Reshaping a nanobody against Cas2

Cas2 is a bacterial CRISPR-associated endoribonuclease. The site considered here is mostly helical, mixing charged and nonpolar side chains, with a little strand and loop alongside.

Target sequence: MKATHYLVSYDIADDKRLRKVARIMEDFGERVLYSVFECHLTPVQLEALRRSVEPILDPLEDSVRYYPICERCEKHIEHLGRDKKFLRRKEFEIL

Starting nanobody: QVQLQESGGGLVQAGGSLRLSCAASGNIDGIVVMGWYRQAPGKEREFVAAIFSVGLTEYADSVKGRFTISRDNAKNTVYLQMNSLKPEDTAVYYCASGNGRYWGQGTQVTVSS

Folding the sequences together gives this model.
Amino acid sequence: MKATHYLVSYDIADDKRLRKVARIMEDFGERVLYSVFECHLTPVQLEALRRSVEPILDPLEDSVRYYPICERCEKHIEHLGRDKKFLRRKEFEIL
Amino acid sequence: QVQLQESGGGLVQAGGSLRLSCAASGNIDGIVVMGWYRQAPGKEREFVAAIFSVGLTEYADSVKGRFTISRDNAKNTVYLQMNSLKPEDTAVYYCASGNGRYWGQGTQVTVSS
């Protein structure tokens, strides 16, 4: 199965839930902003991520968004500021 | 700090079976993925199988149907059951956790024809 590039962004109101979600995200991708990760996920890995994160959330206070980034769009990503070297860890991911 | 210890490698004839084990210790709270990679001489390290704490598994195409990954949470141990082994499976097998943040030292698997 081919992996898709995802931007995963979350907004979590409670510090304990925030730390739990962030720790889980470290197993799926690389942090690019405080609450934003870039991940390369197969369908199985996306399901594993959803099942790991979504039960932690308080549906009244928290949110998570999964943005698939197509291959064509990926090469047009622009950044300003800190180097994106954390995005270059794909060769050490499980897939 | 997480320590991974592989065991169960060895020499086996083609068509045979081996079971690899990977015991995890240290600060393992919050690790939600463990898996296996392998590296044959002169080749790049390649993915073999992964198991997620939620129970999902994923396999490289080259091992699907022959290899099975499983976990014993009480022992913090992940297993790789390797059946119908082929000479092409000869490699050093590495346990990994945390999406490749932690690695064991590897265990040699040699499949003779």
């Amino acid at each position: 199965m081919k992996a898709t590039h995802y931007l995963v962004s979350y907004d979590i109101a409670d510090d304990k839930r925030l730390r739990k979600v962030a720790r889980i995200m470290e197993d799926f991708g690389e942090r690019v902003l405080y609450s934003v990760f870039e991940c390369h996920l197969t369908p199985v890995q996306l399901e594993a991520l959803r099942r790991s994160v979504e039960p932690i959330l308080d549906p009244l206070e928290d949110s998570v968004r999964y943005y698939p980034i197509c291959e064509r769009c990926e090469k047009h990503i622009e950044h300003l500021g800190r180097d994106k070297k954390f995005l270059r860890r794909k060769e050490f991911e499980i897939l | 700090q997480v320590q991974l210890q592989e065991s169960g490698g060895g020499l086996v004839q083609a068509g045979g079976s081996l079971r690899l084990s990977c015991a995890a210790s240290g600060n393992i709270d919050g690790i939600v993925v463990m898996g296996w990679y392998r590296q044959a001489p002169g080749k790049e390290r390649e993915f073999v199988a992964a198991i997620f704490s939620v129970g999902l598994t994923e396999y490289a195409d080259s091992v699907k149907g022959r290899f099975t990954i499983s976990r014993d949470n009480a022992k913090n141990t992940v297993y790789l059951q390797m059946n119908s082994l082929k000479p092409e499976d000869t490699a050093v097998y590495y346990c990994a956790s945390g999406n490749g943040r932690y690695w064991g030292q590897g265990t040699q698997v040699t499949v003779s024809s």

All structures and binding outcomes here are computed, not measured. Residues are numbered sequentially along each chain, without an antibody numbering scheme. Each step makes one or more swaps in the binder and is compared with the reference, the best design up to that point.

1. G98R replaces a CDR3 glycine that only grazes target E26 and D27. Binding is predicted to be impaired. The arginine forms a salt bridge with target D27, but the charge pairing apparently does not repay the cost of putting a long side chain where a flexible glycine was.

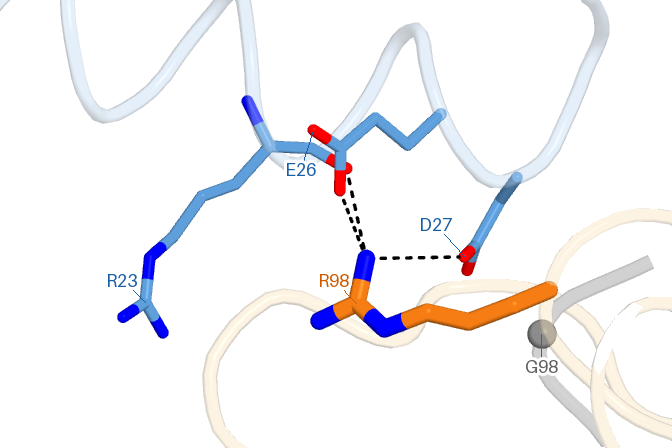
G98R near target R23, E26 and D27, with the old side chain gray, the new one orange and target residues blue. Only one of the repeated predictions is pictured each time, with dashes for its possible hydrogen bonds; the text follows the consensus of the predictions, so the two can differ.

2. V33I, G98A, G100T and R101H come together. In CDR1, V33 rests on target D27 and makes a backbone hydrogen bond to it. The CDR3 glycines hardly touch Cas2, while R101 forms a salt bridge with target E26 and hydrogen-bonds to its backbone. Predicted affinity is severely compromised, and no reliable pose emerges. Histidine is shorter than arginine and mostly neutral, so it may lose the bridge, though no swap is isolated.

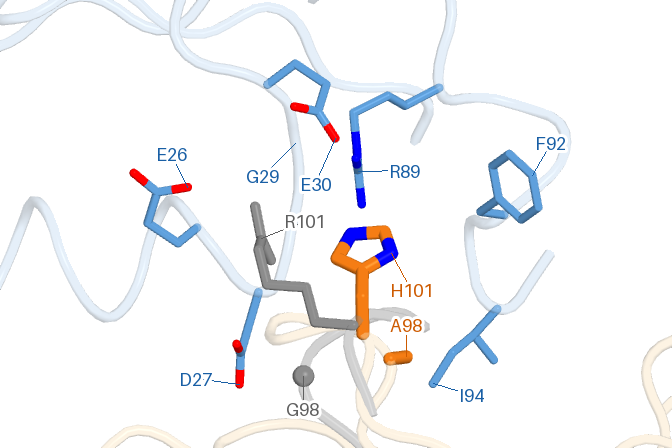
R101H and G98A, laid onto the earlier pose, near target E26, D27 and E30.

3. V32A trims a CDR1 valine that lies against target I24, D27 and F28, with a backbone hydrogen bond to D27. Carrying it, the nanobody is predicted to bind more strongly, and it becomes the reference. Alanine keeps the bond and the D27 and F28 contacts but gives up I24. Binder V33 also loses its backbone bond, and framework Y37 stops pressing on target I94. These losses don't explain the gain; perhaps a smaller side chain seats more comfortably.

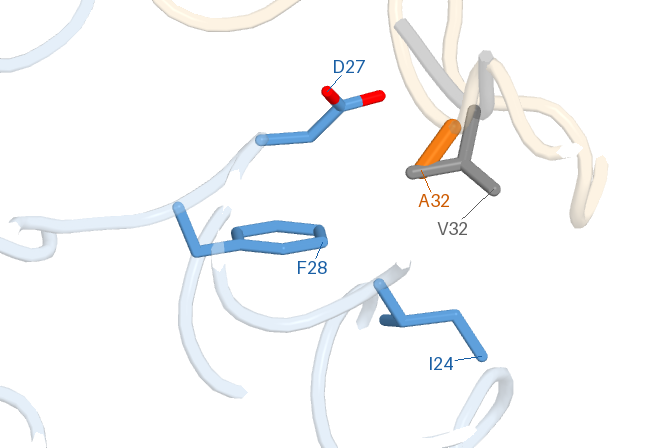
V32A beside target I24, D27 and F28.

4. N99T changes a CDR3 asparagine that leans on target D27. The variant performs worse than the reference in the prediction. The pose shifts, and threonine touches target D27 and F28, forming a backbone-to-backbone hydrogen bond with D27. Its branched shape may suit the loop less well despite the added contacts.

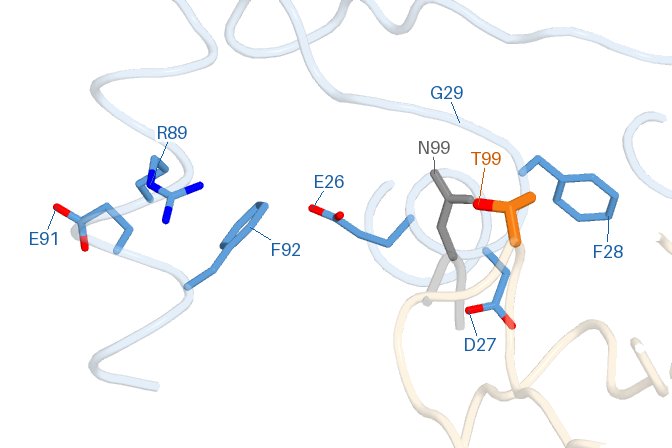
N99T near target D27, F28 and G29.

5. This step combines L56F, E58S and Y59F in CDR2 with G100S in CDR3. L56 sits against target E47 and A48, while E58 hydrogen-bonds to target T42 and Q45 and touches V44. The other positions have no lasting contact. Modelled binding is badly impaired, with no dependable pose. The ring may be too bulky and the serine too short, but their effects cannot be separated.

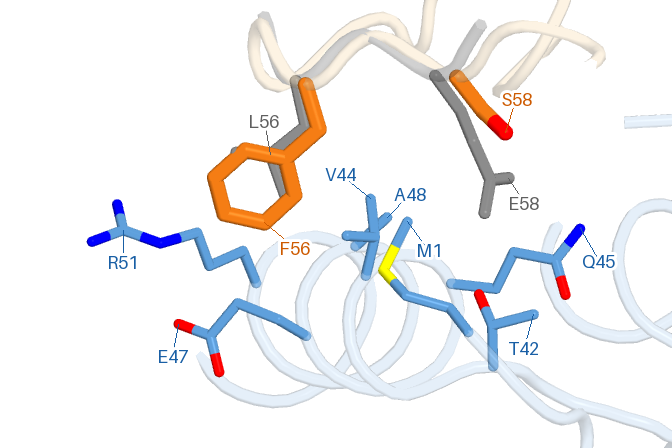
L56F and E58S near target T42, V44, Q45, E47 and A48.

6. I31R replaces a CDR1 isoleucine that just brushes target R23 and D27. Expected affinity falls sharply, and the complex cannot be placed with confidence. A long, positive side chain might clash with target R23 or disturb the loop, so even a marginal contact position can matter.

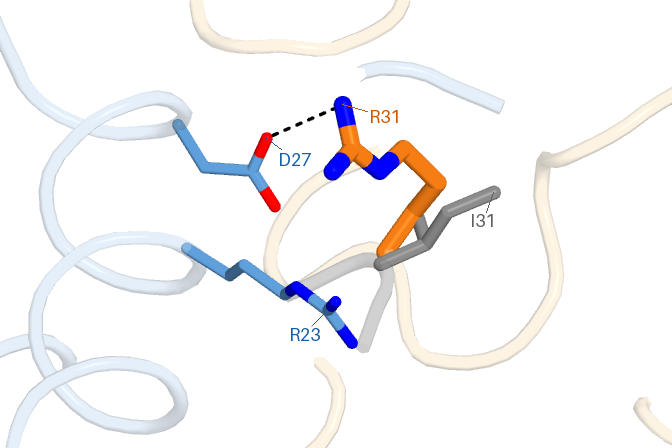
I31R beside target R23 and D27.

7. G30Q adds a side chain to a CDR1 glycine that skims target R23 and D27. The result is predicted to be a weaker binder than the reference. Glutamine settles against target R23, but the loop may depend on backbone angles that glycine adopts more easily.

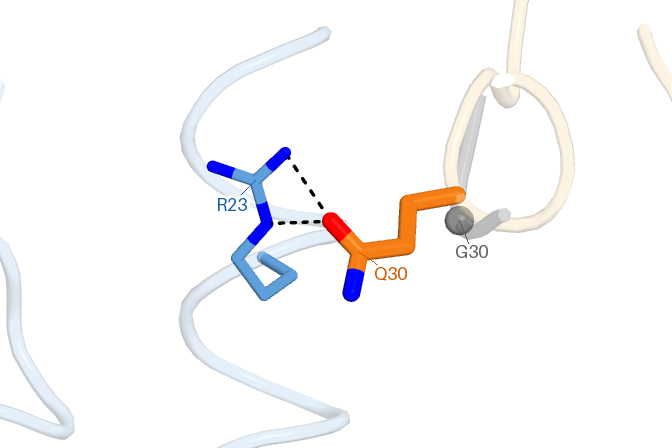
G30Q next to target R23.

8. I31V, G35D, Y59M and G100S are made together. I31 lightly touches target R23 and D27, and the others have no steady contact with Cas2. The variant is predicted to outperform the reference and takes its place, with all four swaps carried forward. V31 remains marginal and the others stay out of contact, but the pose shifts. Binder V33 regains its backbone bond to target D27 and reaches F28, while binder N99 hydrogen-bonds to the backbone of target G29. The benefit looks indirect and cannot be credited to any one swap.

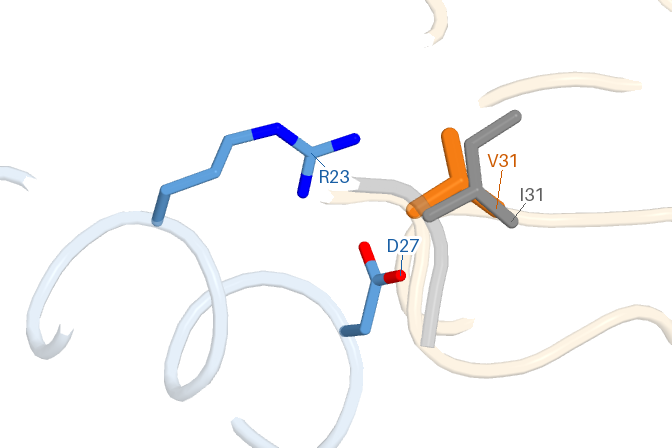
I31V beside target R23 and D27.

9. L56G removes a CDR2 side chain that now lies across target V44, E47, A48 and R51. Computed binding is impaired. Glycine holds no steady contact, and binder D29 loses its backbone hydrogen bond to target R23. Leucine probably earns its place by covering the nonpolar parts of this helix face.

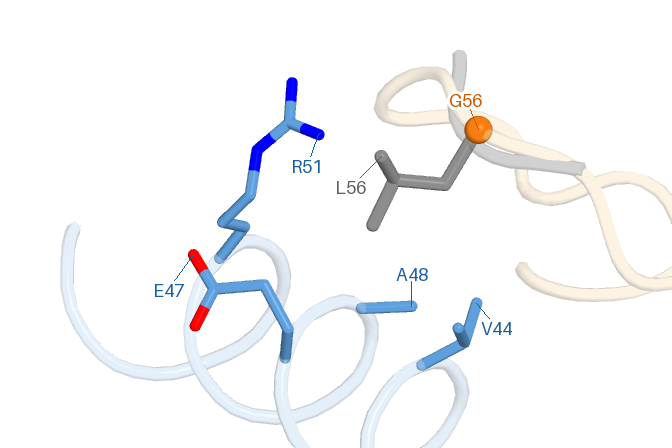
L56G opposite target V44, E47, A48 and R51.

10. F52K replaces the CDR2 ring that nestles against target F28, Q45 and A48. Predicted affinity drops steeply, and no credible pose is found. Lysine likely fails to reproduce the broad nonpolar contact while bringing a charge into a largely greasy spot.

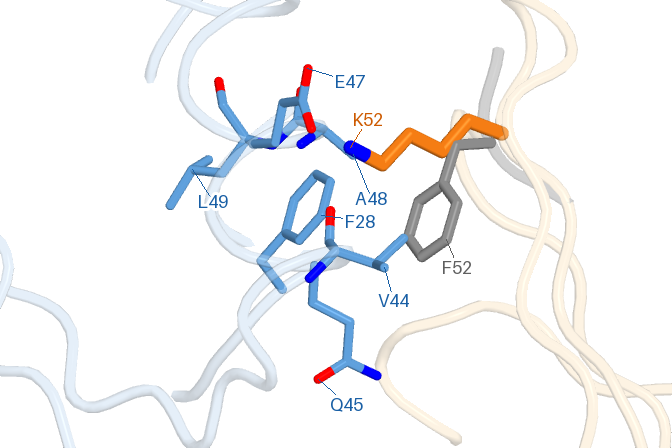
F52K, laid onto the earlier pose, near target F28, Q45 and A48.

11. L56R changes the leucine covering target V44, E47, A48 and R51. With it, the nanobody is expected to bind far more weakly, and its placement becomes uncertain. Although target E47 offers an opposite charge, R51 offers a like one. Together with the glycine result, this suggests a preference for a medium-sized hydrophobic side chain.

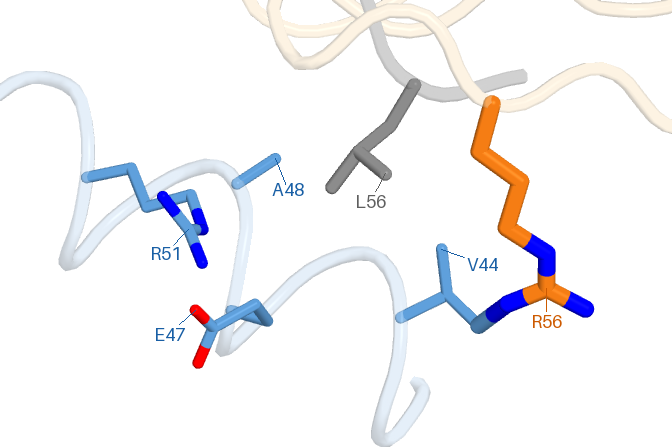
L56R beside target V44, E47, A48 and R51.

12. The swaps are N27D, G30N, V33N and N99G. Binder N27 and G30 make glancing contact around target R23, and V33 holds target D27 and F28. N99 touches target D27 and hydrogen-bonds to E30 and the G29 backbone. The variant performs far worse than the reference in the model. The new aspartate has no steady partner. Binder N30 bonds to target R23, and N33 and G99 to target D27, but the former bonds of binder D29, A32 and N99 disappear. The new polar contacts seem a poor trade, though no swap can be singled out.

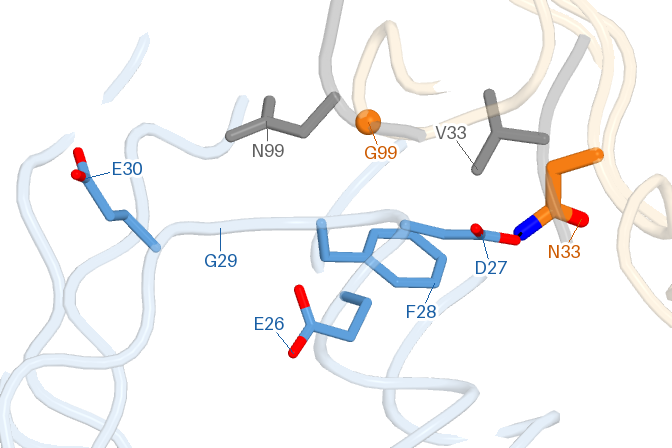
N99G and V33N near target D27, F28, G29 and E30.

13. V31I, A32V and D35G restore starting residues, alongside V33R. Binder A32 and V33 both touch target D27 and F28 and make backbone bonds to D27; V31 is marginal and D35 has no steady contact. Binding is predicted to suffer. V32 recovers target I24, but R33 keeps only its backbone bond. In CDR2, V54 loses target S52 and E58 loses target T42. The arginine, the reversions or both could be responsible.

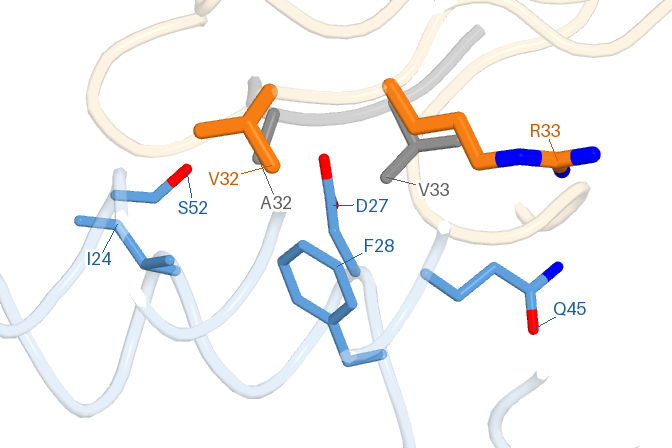
A32V and V33R near target I24, D27 and F28.

14. V31L lengthens the CDR1 residue that grazes target R23 and D27. Modelled affinity is compromised. Leucine only brushes target D27, while binder V33 loses its backbone bond and its F28 contact, and N99 no longer rests on target G29. Position 31 seems to act by positioning the residues around it.

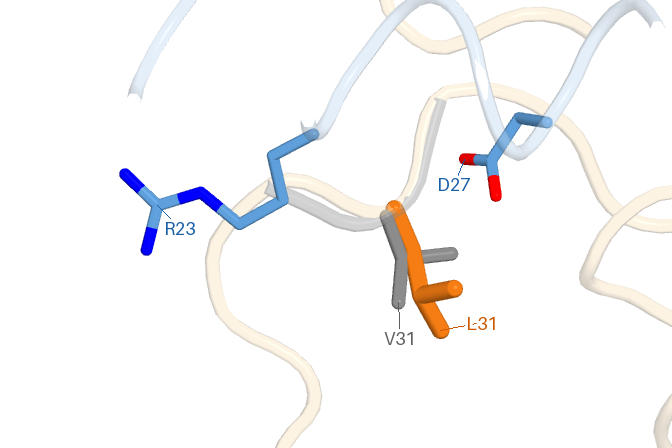
V31L beside target R23 and D27.

15. N99L replaces the asparagine that touches target D27 and bonds to E30 and the G29 backbone. The nanobody is predicted to be a much weaker binder than the reference. Leucine lies against target F28 and Q45 instead, binder V33 loses F28, and binder R101 loses its salt bridge with target E26. Without an amide, leucine cannot make the same side-chain bonds, and it may displace its neighbours.

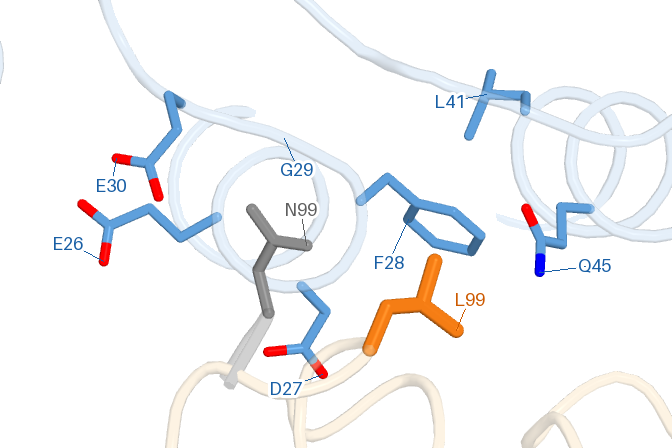
N99L among target E26, F28, G29, E30 and Q45.

16. A32E, L56F, E58L and R101L arrive together. A32 sits on target D27 and F28, L56 covers the V44 to R51 helix face, and E58 bonds to target T42. R101 forms salt bridges with target E26 and E30. The variant is predicted to fare far worse than the reference, with no trustworthy pose. Placing an acid beside target D27 and removing polar partners are plausible causes, but none is tested alone.

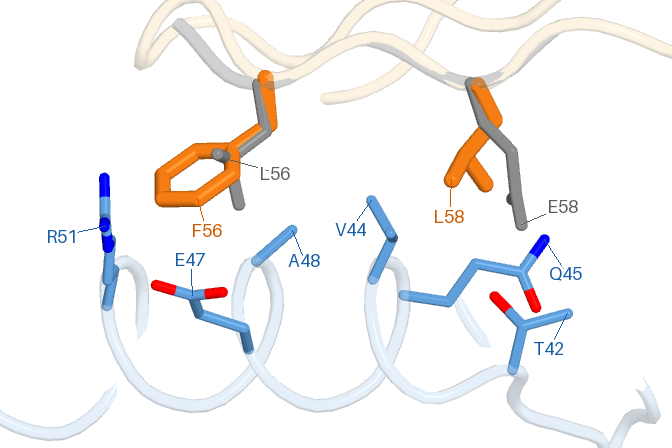
L56F and E58L, laid onto the earlier pose, near target T42, V44, A48 and R51.

17. F52R replaces the phenylalanine set against target F28, Q45 and A48. Predicted binding is severely impaired, and no convincing pose forms. As with lysine, a long, charged side chain appears to be a poor substitute for the ring.

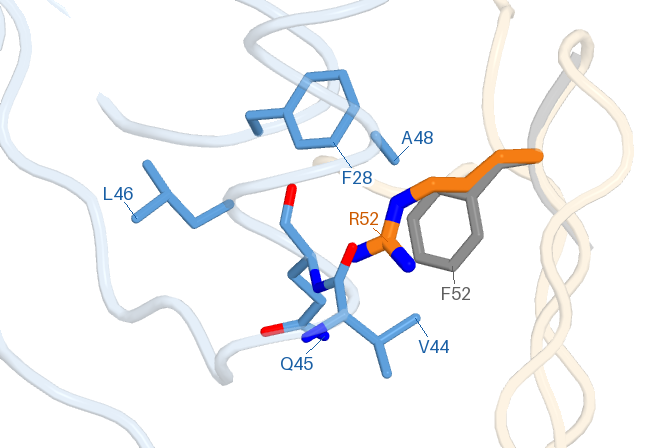
F52R, laid onto the earlier pose, near target F28, Q45 and A48.

The best design overall comes from step 8 and carries I31V, V32A, G35D, Y59M and G100S. It is predicted to bind better than the starting nanobody, with moderate confidence in the modelled interface.

Final sequence: QVQLQESGGGLVQAGGSLRLSCAASGNIDGVAVMDWYRQAPGKEREFVAAIFSVGLTEMADSVKGRFTISRDNAKNTVYLQMNSLKPEDTAVYYCASGNSRYWGQGTQVTVSS

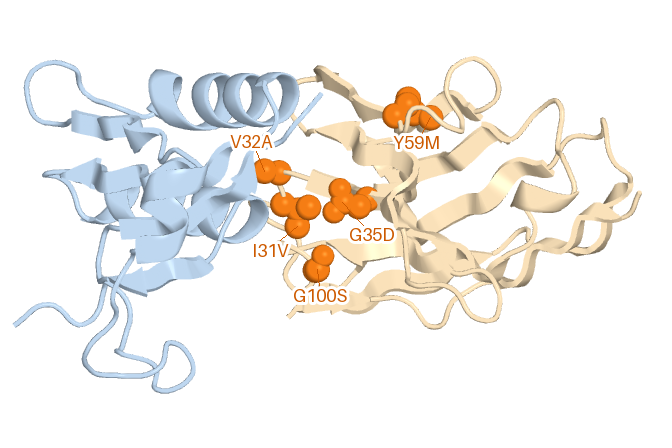
The final complex, with the target pale blue, the binder pale orange and side chains that differ from the start as orange spheres.

Against this site, the predictions favor a compact CDR1, with glycine at 30 and valine at 31, and with A32 and V33 meeting target F28 and bonding to target D27 through the backbone. In CDR2 they favor nonpolar cover: an aromatic F52 against target F28, Q45 and A48, and L56 along the helix. The model also places binder V54 on that helix and has E58 bonding to target T42, though neither is tested alone.

In CDR3, the predictions favor glycine at 98 and the small amide of N99 near target G29 and E30. Binder R101 complements target E26 and E30, although it is only changed in combinations. They argue against positive charge at binder positions 31, 52, 56 and 98, against stripping away L56, and against leucine or threonine at 99. An added salt bridge or hydrogen bond is not enough to make a swap favorable here.